Scientist: The target is a histidine kinase/HSP90-like ATPase domain-containing protein from the Rhizobium/Agrobacterium group, possibly just one domain of it: MTALSASSTVWIDAANRIKRLSVAAGFSVDHSGKFVAALSELIGNIIDHSQRPETGYIAFHIEPRRLELIVADRGVGILTSLNSNPEYAKLSDHGRAIELALSEGISRYPKEDGHGFGFRPLFVGLANIARSLRFRSGDHCREVARDSDGPPLSRTYELAVLDGFFCAVTCEV

The starting binder has 63 residues: LKLTDEDKELVSGDWSSIIIYKFSKEGSISEEFFYKRIPNTKEYKLIKYKKYSKNGKLLKEIN

Co-folded model of the target and the binder:
Amino acid sequence: MTALSASSTVWIDAANRIKRLSVAAGFSVDHSGKFVAALSELIGNIIDHSQRPETGYIAFHIEPRRLELIVADRGVGILTSLNSNPEYAKLSDHGRAIELALSEGISRYPKEDGHGFGFRPLFVGLANIARSLRFRSGDHCREVARDSDGPPLSRTYELAVLDGFFCAVTCEV
Amino acid sequence: LKLTDEDKELVSGDWSSIIIYKFSKEGSISEEFFYKRIPNTKEYKLIKYKKYSKNGKLLKEIN
Repeated sequence: MTALSASSTVWIDAANRIKRLSVAAGFSVDHSGKFVAALSELIGNIIDHSQRPETGYIAFHIEPRRLELIVADRGVGILTSLNSNPEYAKLSDHGRAIELALSEGISRYPKEDGHGFGFRPLFVGLANIARSLRFRSGDHCREVARDSDGPPLSRTYELAVLDGFFCAVTCEV
Repeated sequence: LKLTDEDKELVSGDWSSIIIYKFSKEGSISEEFFYKRIPNTKEYKLIKYKKYSKNGKLLKEIN
């Protein structure tokens, strides 16, 4: 599934366009490549974990020195996806589910493959330029903000229920 | 514009342009939308659109 999306001629053309737009906006060639790699992993989450890839979408905007991205679907969401793993079968809190899914992408130490979510390139490859990250599934949102003038902030909080998964990322250089 | 009202509220911004990719049941890109915001409004004009088969064949294009 990931190979079909990532290796298709249509995705390759889209990825090349995104890289060109990113470089033209002022991002380095290295960061632009890492951005596309992160997008490919987020698409893999739609395909591999949503159970409803036809509800999935990517929306993005590029302007000088700034890039904003949404990756979303109306699938089963993070909690339901984690519940299929016997280790997390009794997990019932959406906020905890989001935090667990993201722990591999936030941690600088390798994790065992088997958790399944592709957030690592987003937190490792784009760490220096990602200013705001917001993740929603169920009735929770986890927000990570990186402000050069203050300490990094992260918080998990309740809000209106959202079916599926939603990720919003802002990058600046 | 194909985003739901909830999705639009979750974007940070006042985007001047938007590129959207959607997927098939098989996980391939099925559609590409290119929008530009109409100046001084919150509305968007579709300036380019492409639709693909599950095998990646171009089925429709609007410029």

Where does it sit?

Colleague: Its first strand pairs with the target strand around I58 and F60. Binder Y21 and F23 lie against target residues including A14, I43 and I58, and binder I29 touches the target's V10 and W11. The binder's first helix reaches target Y57 and R74. All structures and outcomes here are computed, and none rests on a measured affinity. Each variant carries one change to the binder and replaces the incumbent, the best design so far, only by beating it.

Scientist: Does E32→K make this a better binder?

Colleague: No, it is predicted to be no different. E32, on the binder's second strand, forms a salt bridge with target R17. Lysine puts like charges together, and binder Y21 and F34 also lose contact with that arginine. The tolerance suggests that the bridge contributes little.

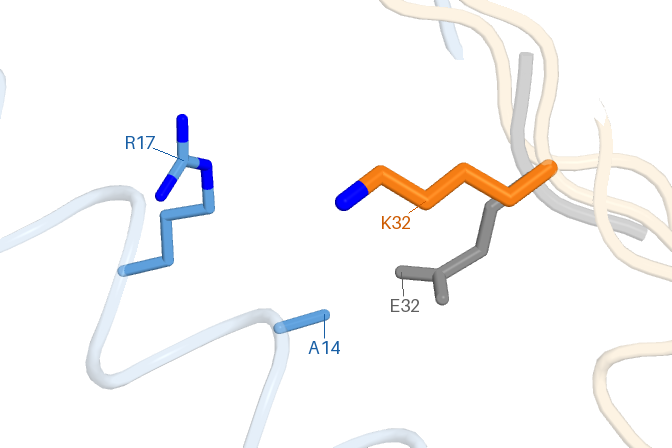
E32→K beside target A14 and R17, with the old side chain gray, the new one orange and target residues blue. Dashes in these pictures mark polar contacts in a single prediction; a bond that most other predictions lack is treated as absent in the text.

Scientist: What would you expect Y52→F to do to binding strength?

Colleague: Probably nothing, by the prediction. Either ring rests on target V10 from the binder's third strand, so the hydroxyl seems dispensable.

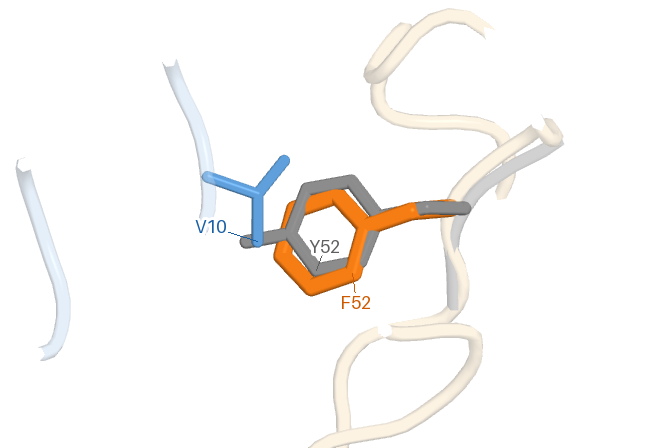
Y52→F beside target V10.

Scientist: Where does the W15→F variant land relative to the incumbent?

Colleague: Above it in the predictions, so it becomes the incumbent. The loop tryptophan lies over target A59, F60, H61, E68 and I70, and hydrogen-bonds to E68. Phenylalanine cannot make that bond and settles farther along, against target H61, I62, E63, R66, L67 and E68. Binder S16 gains backbone pairing with target I62, while binder L10 leaves target F166 for Y57 and H61. The smaller ring may let the strands pair farther, though several contacts change together.

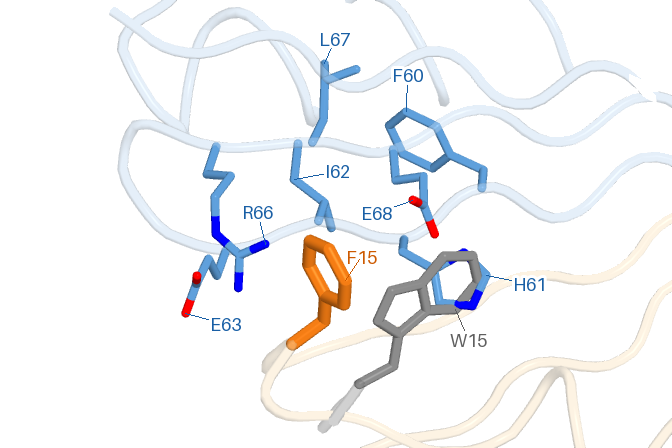
W15→F among target F60, H61, I62, E63, R66, L67 and E68.

Scientist: Is it true that G27→S would leave binding unaffected?

Colleague: Yes, predicted binding is essentially unaffected. The loop glycine only grazes the target. Serine settles against target I47, but such a small contact apparently adds little.

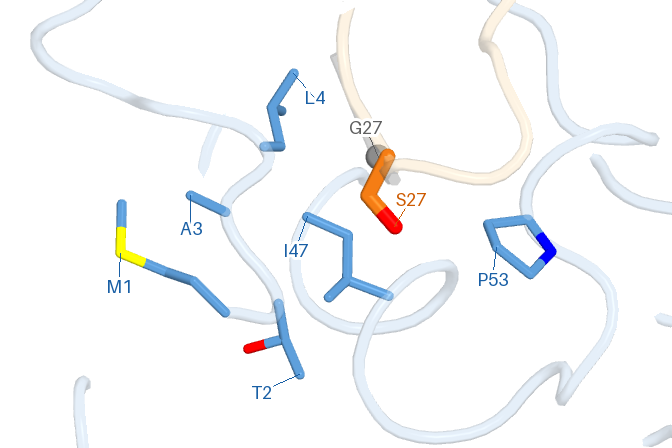
G27→S near target I47, P53 and the target's N-terminus.

Scientist: Does K25→Y disrupt association with the target?

Colleague: No, modelled association is unaffected. In the incumbent, this loop lysine just brushes target P53 and E54. Tyrosine lays its ring against E54 without evident benefit.

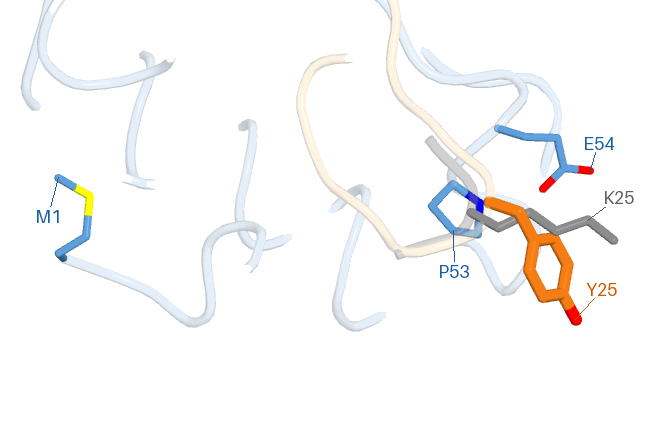
K25→Y near target M1, P53 and E54.

Scientist: Does I29→V improve the binder?

Colleague: No, the prediction is about the same. Valine is a carbon shorter, yet still reaches target V10 and W11 from the loop. Either branched hydrophobic side chain seems to serve.

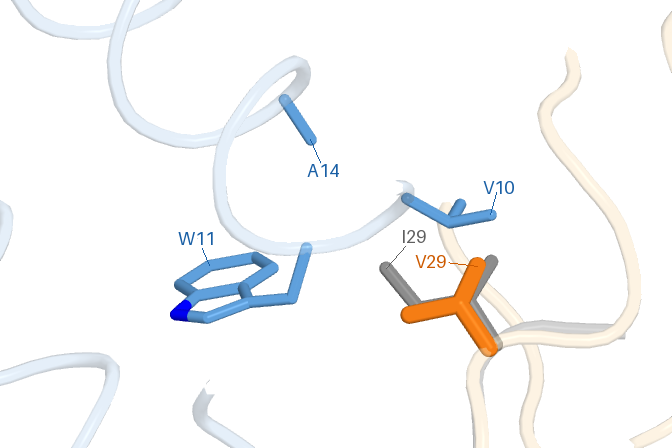
I29→V beside target V10, W11 and A14.

Scientist: What should K25→R do to the strength of binding?

Colleague: Probably nothing, as computed. Where lysine makes only glancing contact, arginine rests on target E54 and forms a salt bridge with it. If that pair is exposed, competition from water could explain the lack of gain.

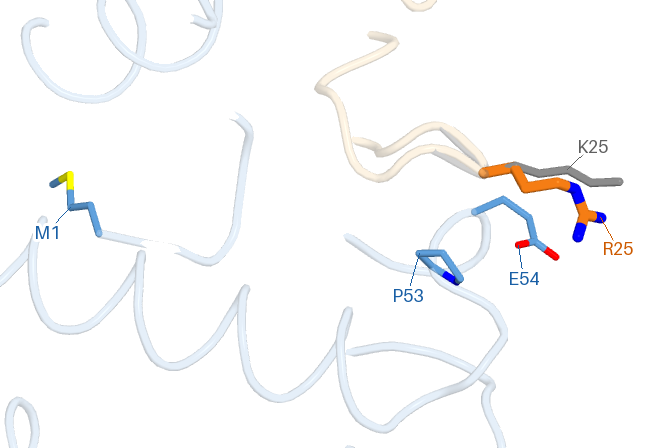
K25→R near target M1, P53 and E54.

Scientist: How does S16→R compare with the incumbent?

Colleague: It is predicted to be on par. Serine, on the first strand, pairs with target I62 through its backbone and also hydrogen-bonds to that residue's backbone with its side chain. Arginine keeps the pairing and trades the side-chain bond for contact with target E63 and P64, apparently an even exchange.

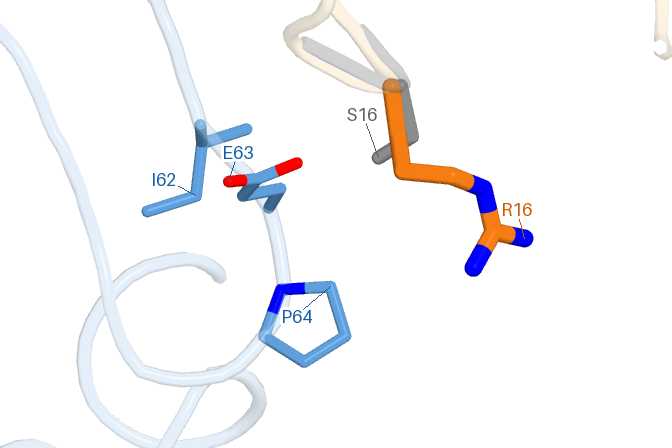
S16→R beside target I62, E63 and P64.

Scientist: Would E32→P leave binding as it is?

Colleague: No, predicted binding drops sharply. The salt bridge to target R17 gives way to a faint touch. Binder S16 loses its pairing with target I62, and binder L10 moves from target Y57 and H61 to R134 and R136. Lysine here also gives up the bridge and is tolerated in the starting design, so the likelier cause is proline itself. It restricts the backbone and lacks an amide hydrogen, which may distort the binder's sheet.

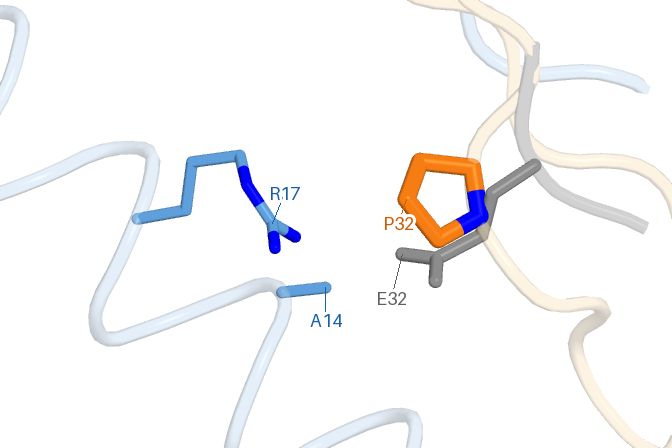
E32→P near target A14 and R17.

Scientist: Does S24→N disturb the association?

Colleague: No, it is expected to be unaffected. Both small polar residues only skim target P53 and E54 from the loop.

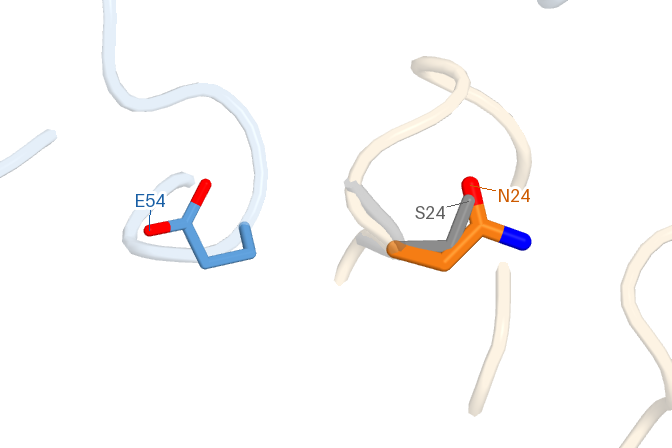
S24→N near target E54.

Scientist: Does E6→D make for a better binder?

Colleague: No, an equivalent one in the model. On the binder's first helix, the shorter acid preserves the salt bridge with target R74.

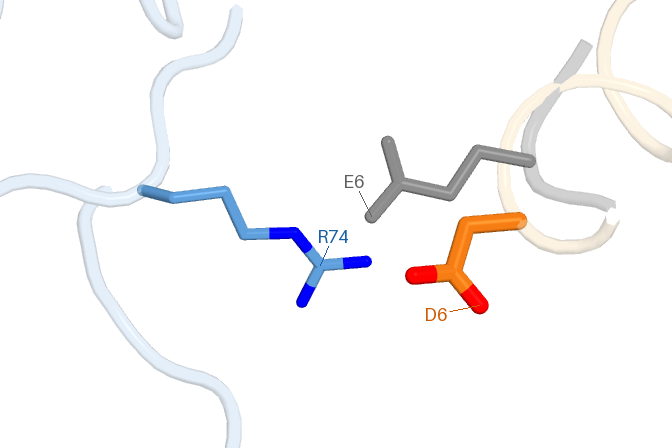
E6→D beside target R74.

Scientist: What effect on binding would you expect from K25→S?

Colleague: Probably none, by the prediction. Serine, like lysine, hardly meets target P53 and E54. With tyrosine and arginine also level, this position seems indifferent to size and charge.

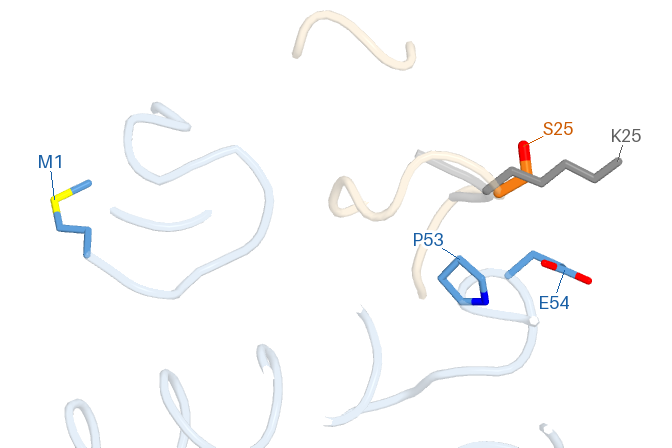
K25→S near target M1, P53 and E54.

Scientist: Where does the D5→E variant land?

Colleague: Level with the incumbent, as computed. This helix position makes no lasting contact with the target as either acid.

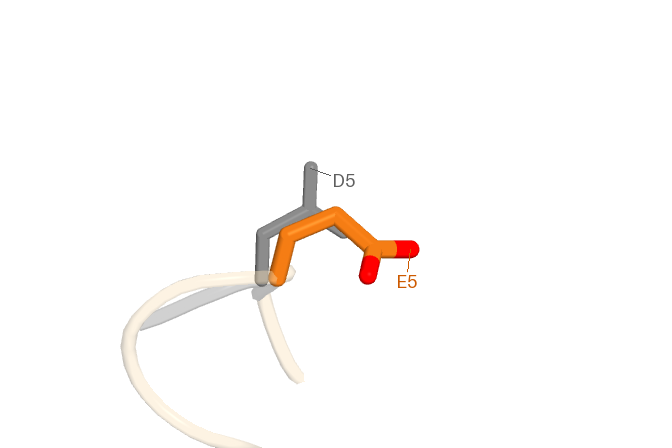
D5→E, with no target residue close enough to be drawn.

Scientist: Is binding unaffected by S17→H?

Colleague: Yes, essentially, in the prediction. This first-strand residue pairs with target I62 through its backbone. Histidine keeps that pairing and adds side-chain contact with target L21 and I62, to no clear advantage.

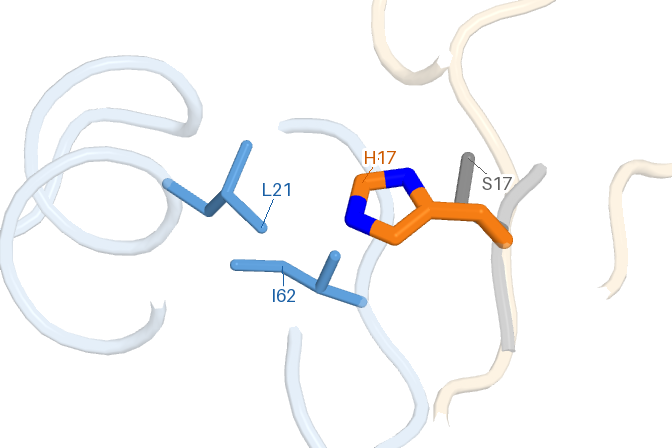
S17→H beside target L21 and I62.

Scientist: Does E26→R disrupt association?

Colleague: No, predicted association holds steady. The loop glutamate scarcely reaches target S5, and arginine finds no stable partner, so reversing the charge has little to act on.

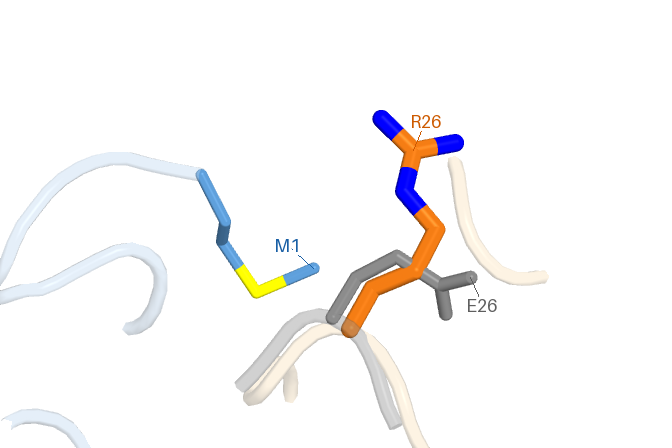
E26→R near target M1.

Scientist: Does S17→M give a better binder?

Colleague: No, a comparable one in the model. Backbone pairing with target I62 persists, as it does with histidine. Elsewhere, binder L1 and L3 meet target K19 and R20, binder E6 switches its salt bridge from target R74 to R17, and binder L10 leaves target Y57 and H61. That rearrangement brings no net gain.

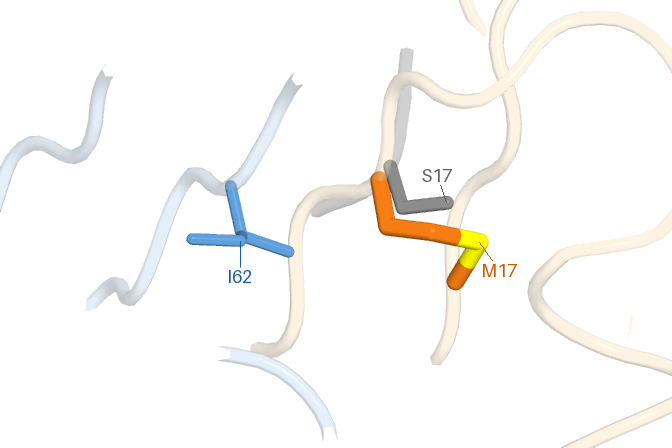
S17→M beside target I62.

Scientist: What would I20→M do to binding strength?

Colleague: Probably weaken it, according to the prediction. Both side chains touch target I58 and A59 only lightly, but binder F23 loses its backbone pairing with target G56. Isoleucine branches at the beta carbon and favors strands, so the more flexible methionine may let the end of the pairing fray.

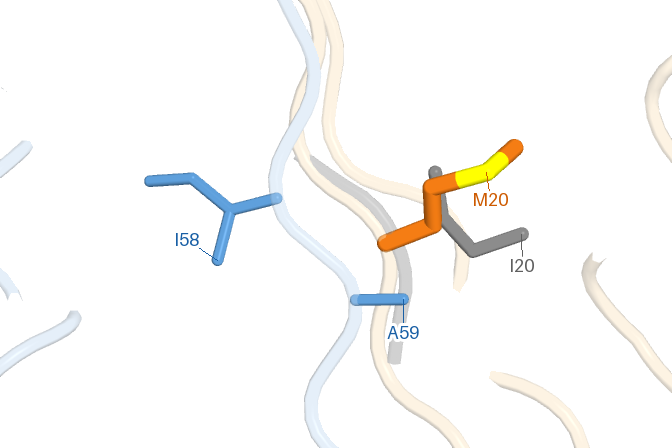
I20→M beside target I58 and A59.

Scientist: Where does I18→T land relative to the incumbent?

Colleague: Above it in the predictions, and it takes over. On the binder's first strand, isoleucine rests against target H61. Threonine keeps the beta branching and hydrogen-bonds to that histidine, which plausibly suits a polar ring better. The pose also shifts: binder L1 and L3 gain contact with the target helix carrying K19 and R20, while binder E6 leaves target R74 and binder L10 leaves Y57 and H61. Similar movements accompany S17→M without benefit, which points toward the new hydrogen bond, though its share is uncertain.

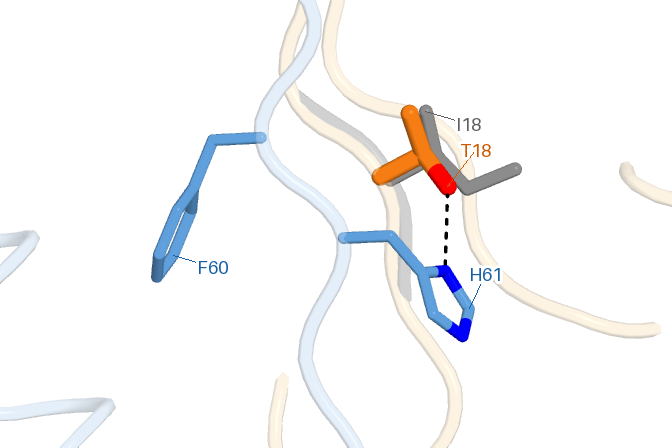
I18→T beside target F60 and H61.

Scientist: Which design is best overall?

Colleague: The one carrying W15→F and I18→T, which is predicted to be far better than the start, with a confidently modelled interface: LKLTDEDKELVSGDFSSTIIYKFSKEGSISEEFFYKRIPNTKEYKLIKYKKYSKNGKLLKEIN

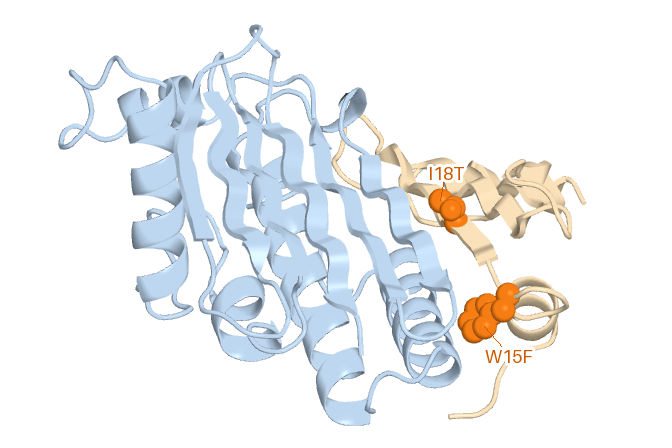
The final complex, with the target pale blue, the binder pale orange and the side chains that differ from the start as orange spheres.

Scientist: What does this target want from a binder?

Colleague: The predictions favor a strand paired along its own, with binder S17, I19, Y21 and F23 bonding through their backbones to target I62, F60, I58 and G56. On that strand they prefer threonine to isoleucine at binder position 18, facing target H61, and isoleucine to methionine at position 20. At binder position 15 they favor phenylalanine over tryptophan, and the ring ends up among target A24, A25, I62 and P64.

Hydrophobic contacts flank the pairing. Binder Y21 covers target A14, I18 and I58, and binder F23 reaches target I43 and Y57, though neither is varied here. Target V10 accepts isoleucine or valine at binder position 29 and either tyrosine or phenylalanine at 52. In the final model, binder L1, L3 and L10 lie along the target helix from K19 to A24, with binder E6 and D7 supplying acids for target R17, and D7 also for R20. Those contacts are not tested individually in that pose.

The changes tried in the binder loop from 24 to 27 offer no predicted gain, even with a new salt bridge. What the predictions disfavor are changes likely to unsettle the strands: methionine at binder position 20 and, above all, proline at 32.